Mutating a nanobody against a BrnT family toxin

The target was a bacterial toxin of the BrnT family. Its site combined a hydrophobic patch, an exposed loop and several acidic side chains on or near its strands.

Target sequence: MDDGSFQWDGDKAARNVAVHGITFETARSVFRDPFALEWTDTREAYGEERYVILGMVENRLLYVVYTLRGEAIRIISARGAEPQERRRYHDDNA

Starting nanobody: EVQLVESGGGVVQPGGSLRLSCAASGFSIKHYAMSWVRQAPGKGPEWVSSIRIAERRKYYADSVKGRFTISRDNSKNTLYLQMNSLRPEDTALYYCAKEVGRRGVLDYSSQGTLVTVSS

Numbering is sequential along each chain and follows no antibody scheme. All structures and outcomes here were computed, and none was confirmed by experiment. Each round mutated the best design so far, which I call the template.

In the starting model, binder R52 hydrogen bonded to the backbone of target P34 and A36, and binder Y59 to that of target F31. Binder I53 made a backbone hydrogen bond with target E38, while binder H31 lay against target E49 and Y51.

Round 1 tried A54V/Y59L, and the model suggested that the pair hindered recognition of the target. Binder A54 had rested on target I73, and binder Y59 on target P34. Valine needs more room and leucine cannot make tyrosine's hydrogen bond, but the variant had no reliable pose to show which mattered.

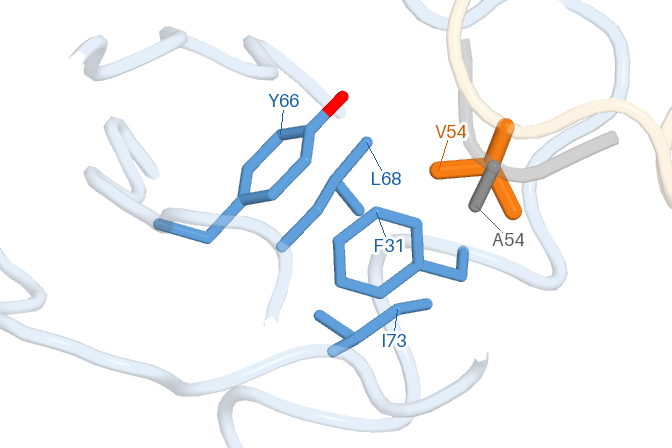
A54V beside target F31, Y66, L68 and I73, with the old side chain gray, the new one orange and target residues blue. These views use one predicted model apiece and draw its polar contacts as dashes; the text goes by what most predictions agree on, which may be fewer bonds.

In round 2, predicted binding after I53T/R57K was reduced. Binder I53 had leaned on target E38 and Y51, and binder R57 on target F31. Both replacements offer less surface for packing, a possible cause, though the complex was too uncertain to inspect.

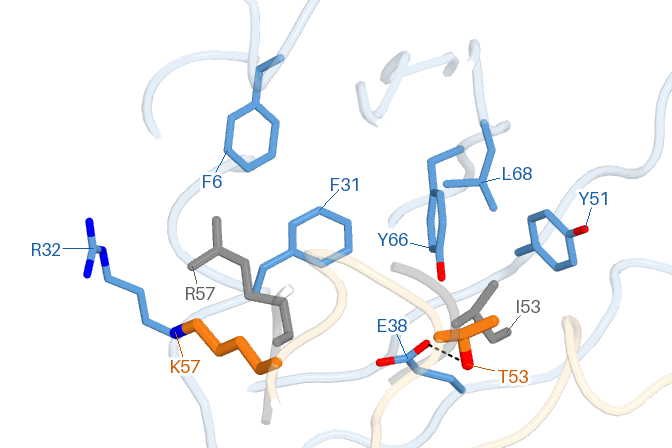
I53T/R57K near target F31, E38 and Y51.

Round 3 made R52L alone, and its computed effect on binding was unfavorable. No dependable pose emerged. Leucine has no side-chain donors to replace arginine's bonds to target P34 and A36, so the loop probably lost an anchor.

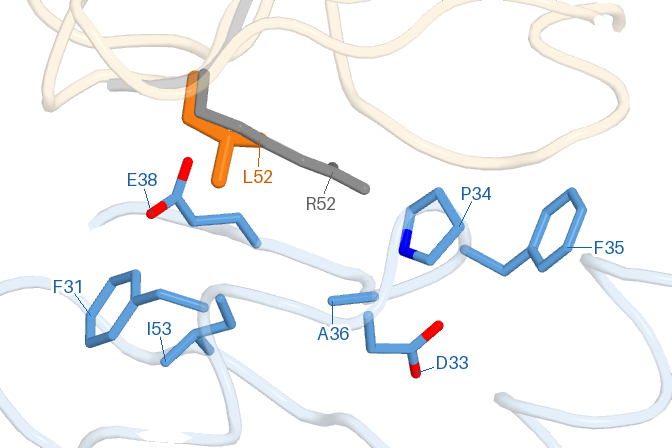
R52L with target D33, P34, A36 and E38.

Round 4, K30R/R57I/Y59L, was a large predicted improvement and became the template. Binder K30 had only grazed target Y51, whereas R30 formed a salt bridge with target E49. Binder I57 kept the contact with target F31 and added I73, plausibly suiting that greasy patch better than a charged arginine. Binder L59 lay against target R32 and P34 but gave up the hydrogen bond to F31. The three came together, so none can take sole credit.

Their neighbors shifted too. Binder W47 reached target P34, and binder H31 lost its packing with target E49 and its bond to Y51. In this template, binder R52 bonded to the backbone of target F31 and D33 and formed a salt bridge with E38.

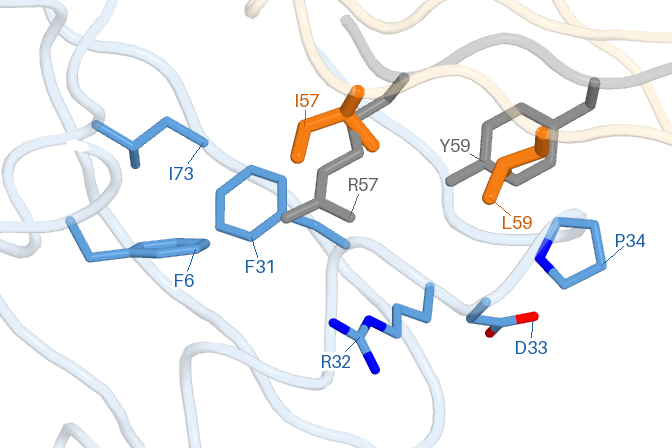
R57I and Y59L among target F31, R32, P34 and I73.

For round 5, R30F/A54S, the modelled effect was unfavorable. Binder F30 found no lasting contact to replace the salt bridge with target E49. Binder S54 still touched target I73, though it put a polar group beside a hydrocarbon. Binder R52 also lost its bond to target F31 and its bridge to E38, so the cost may have been partly indirect.

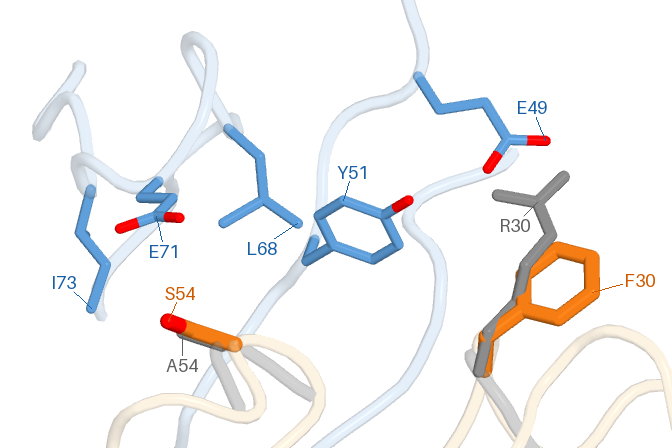
R30F/A54S with target E49, Y51 and I73.

Round 6 combined R30L/R52K/R102E, which the model suggested would hinder recognition. Binder L30 lost the bridge to target E49, and binder E102 merely brushed target R88 where arginine had rested on A94. Binder K52 kept only the backbone bond to target D33, hinting that a positive charge alone cannot replace arginine's broad array of donors.

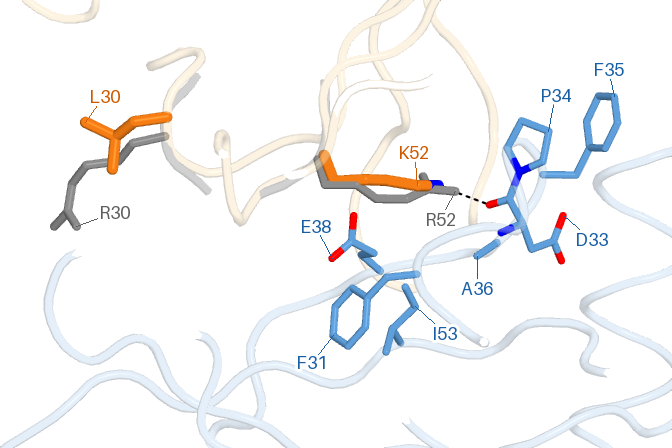
R52K and R30L, with target F31, D33 and E38 drawn.

In round 7, predicted binding after R56K was essentially unchanged, and the template stayed. Binder R56 had lain against target E71, while lysine only skimmed target G4, S5 and E71. That arginine apparently contributed little in this background.

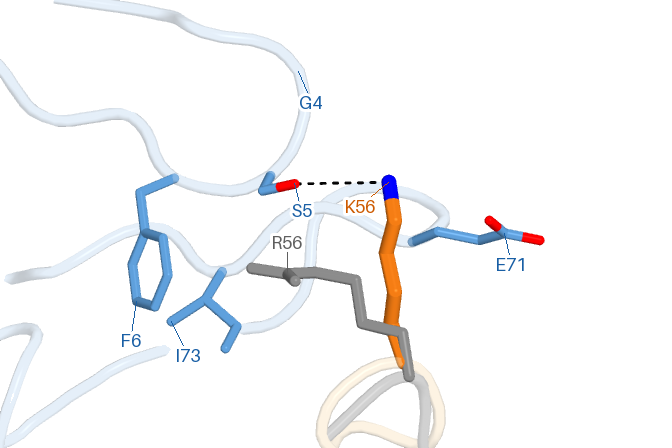
R56K near target G4, S5 and E71.

Round 8 tested R52Y/R102S, and the computed effect was strongly unfavorable. The variant could not be placed with confidence. Tyrosine cannot reproduce binder R52's salt bridge with target E38, a likely cause, although shortening binder R102, which had touched target A94, may have contributed.

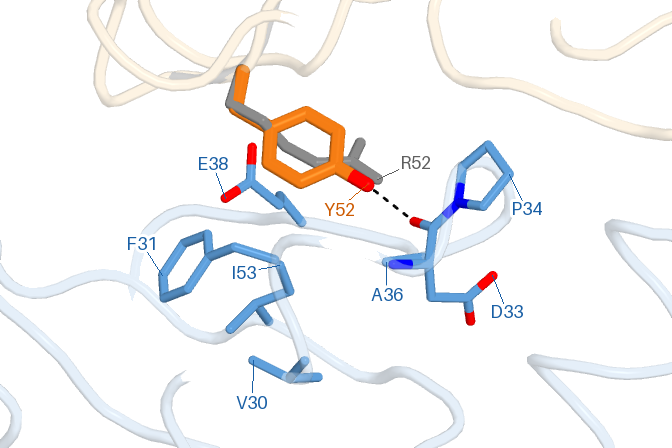
R52Y beside target F31, D33, P34 and E38.

Round 9, R52S/E99D, was a large predicted regression from the template, with no trustworthy pose. Binder E99 had hardly touched target E38, so suspicion falls mainly on binder position 52. Serine is probably too short to span the target's loop backbone and E38.

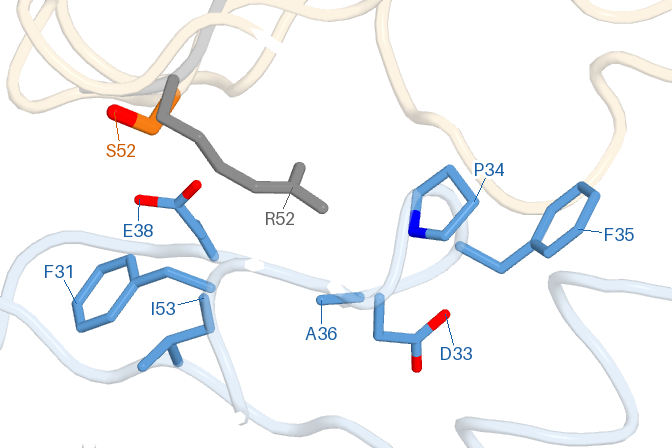
R52S with target F31, D33, A36 and E38.

For round 10, R52S/I53L/R102N, the modelled effect was strongly unfavorable, and the pose was again unresolved. Besides removing binder R52, this reshaped the side chain lying on target E38 and Y51 and replaced the one touching target A94. Their separate costs are unknown.

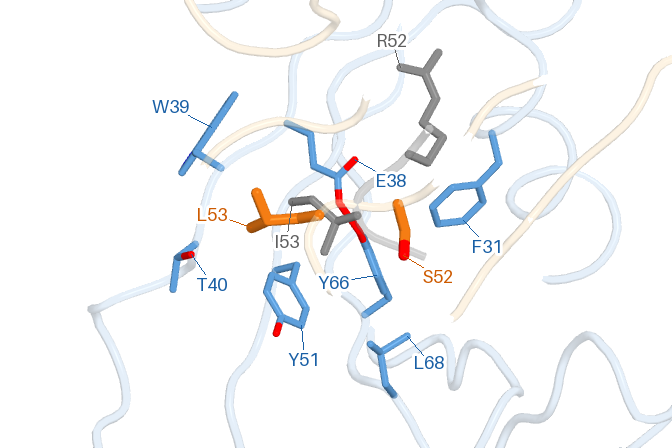
R52S and I53L near target F31, E38, T40 and Y51.

Round 11 introduced H31Y/I57F, and the model pointed to poorer recognition. Binder Y31 settled against target E49, which histidine had only grazed. Binder F57 added target F6 to its contacts with F31 and I73, and binder R102 reached target D92. These added contacts do not explain the decline.

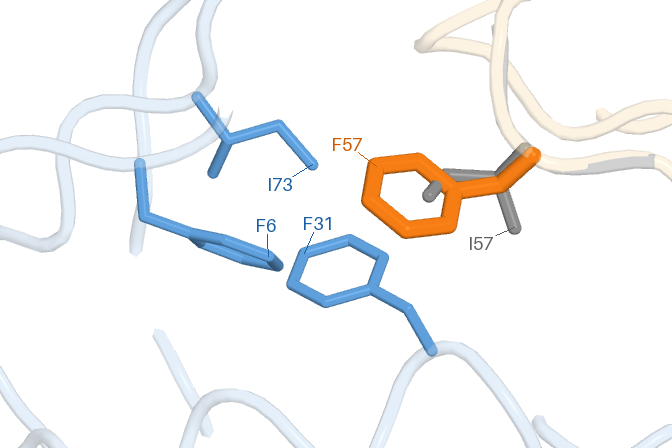
I57F beside target F6, F31 and I73.

In round 12, predicted binding after R52I/L59Q was sharply reduced. There was no credible pose to examine. Isoleucine cannot make binder R52's polar contacts, and glutamine may have suited target P34 less well than the nonpolar binder L59 had.

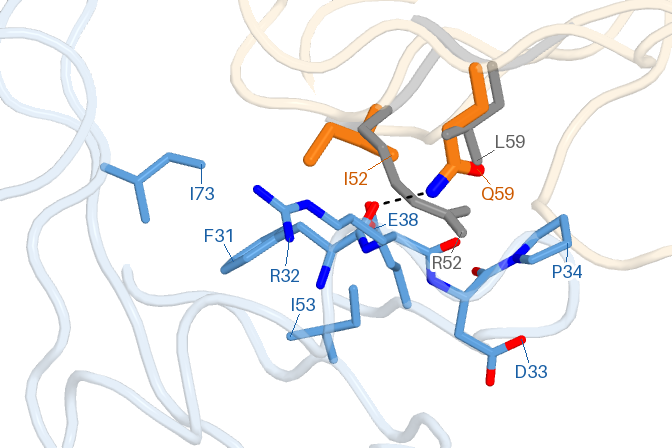
R52I/L59Q with target F31, R32, P34 and E38.

Round 13 made R52G/R56Y/V100L, with an unfavorable computed effect. Binder G52 retained only a faint touch on target E38. However, binder Y56 bonded to the backbone of target S5 and lay against S5, E71 and I73, while binder L100 covered target P34 and F35, where valine had made little contact. These additions may have cushioned the loss of R52.

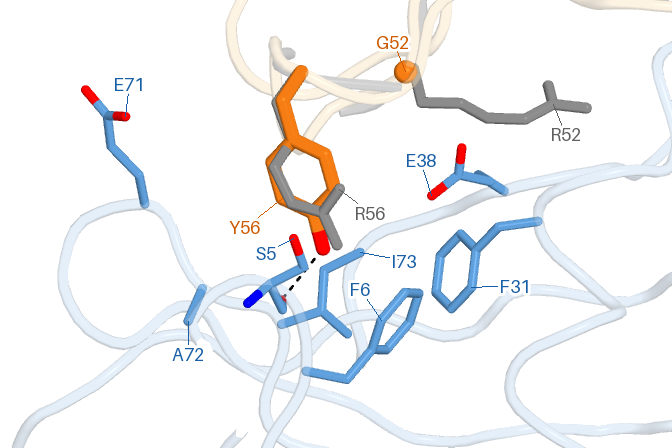
R52G and R56Y among target S5, E38, E71 and I73.

Round 14, R56T/G101S, was a predicted improvement, and both mutations were carried forward. Binder T56 touched target E71, as arginine had. Binder G101 had scarcely met the target, but S101 hydrogen bonded to the backbone of target D92 and nestled against D92 and N93. That makes the serine an attractive explanation, although neither mutation was tested alone.

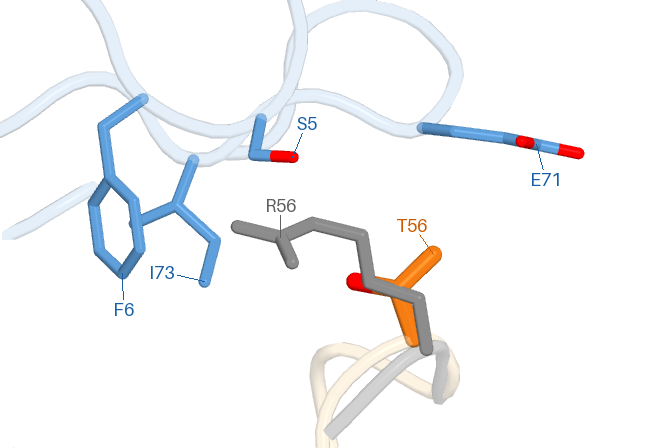
R56T near target S5, E71 and I73.

For round 15, H31Y/R52G/R103G, the modelled effect was strongly unfavorable. Binder position 31 stayed marginal beside target T40 and E49, and binder G103 lost arginine's contact with target A94. Binder G52 again gave up the bonds to target F31, D33 and E38, this time without new contacts to compensate.

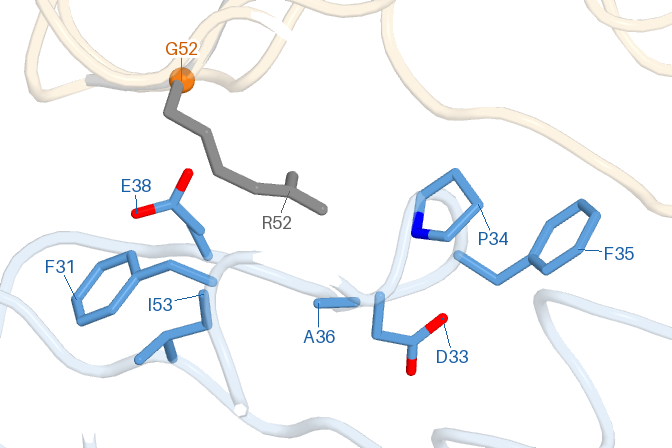
R52G beside target F31, D33 and E38.

Round 16 tried H31S/I57F, which the model suggested hindered recognition. Binder S31 only brushed target T40, and neighboring binder R30 lost its bridge to target E49. Binder F57 spread onto target D3 and F6 while keeping F31 and I73. Both phenylalanine variants thus fell behind, but both also changed binder H31, so the blame cannot be assigned.

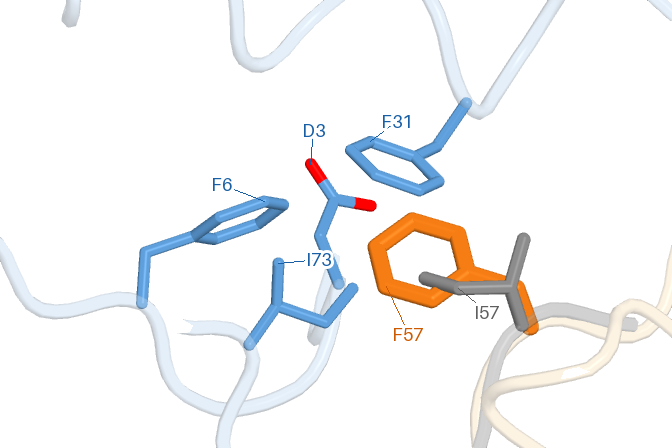
I57F with target D3, F6, F31 and I73.

In round 17, predicted binding after L59Y was improved, and the mutation was kept. Leucine had rested on target R32 and P34. Tyrosine restored the hydrogen bond to the backbone of target F31 and lay across F31, D33 and P34. Binder A33 also gained contact with target E38, binder W47 with target F35, and binder R52 bonded to the backbone of target A36. This single change favored tyrosine directly, and suggests that round 4 had advanced despite Y59L.

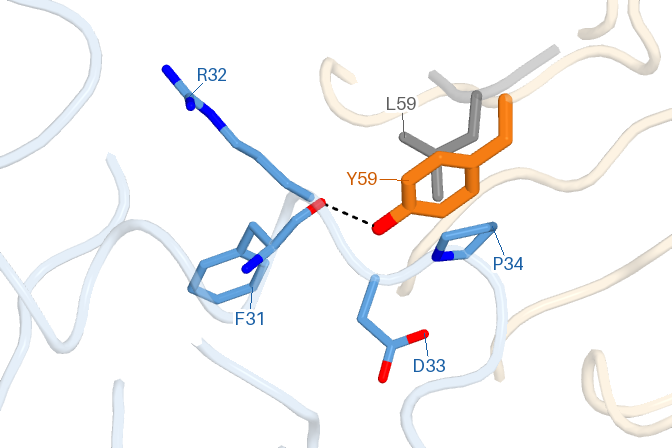
L59Y beside target F31, R32, D33 and P34.

That variant was the best overall. It differed from the start by K30R/R56T/R57I/G101S and had far better predicted binding, with a confidently modelled interface.

Final nanobody: EVQLVESGGGVVQPGGSLRLSCAASGFSIRHYAMSWVRQAPGKGPEWVSSIRIAETIKYYADSVKGRFTISRDNSKNTLYLQMNSLRPEDTALYYCAKEVSRRGVLDYSSQGTLVTVSS

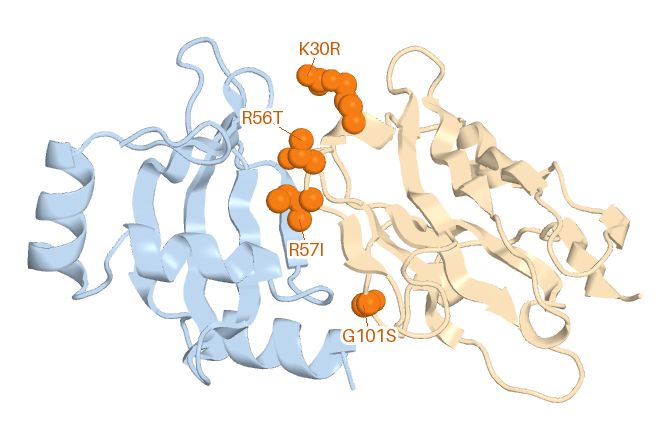
The final complex, with the target pale blue, the binder pale orange and side chains that differ from the start as orange spheres.

The predictions favor a binder that grips the target's backbone from F31 to A36 and pairs with its acidic residues. Arginine at binder position 52 did both, bonding to the loop and bridging to target E38. Every variant that replaced it fell behind, even one with lysine. Tyrosine at binder 59 supplied another backbone bond and a ring to lay against target P34, with binder W47 and V100 packing alongside on target F35.

Around that core, the favored design had arginine at binder 30 facing target E49, isoleucine at binder 53 over target E38 and Y51, and alanine and isoleucine at binder 54 and 57 against target I73. Threonine at binder 56 and serine at 101 were favored as a pair, though the serine's contacts were not prominent in the final model. These preferences rest on combined mutations and are less certain. The predictions argue against giving up R52, trading Y59 for leucine or breaking the bridge to target E49, and against assuming that a bigger side chain helps just because it touches more of the target.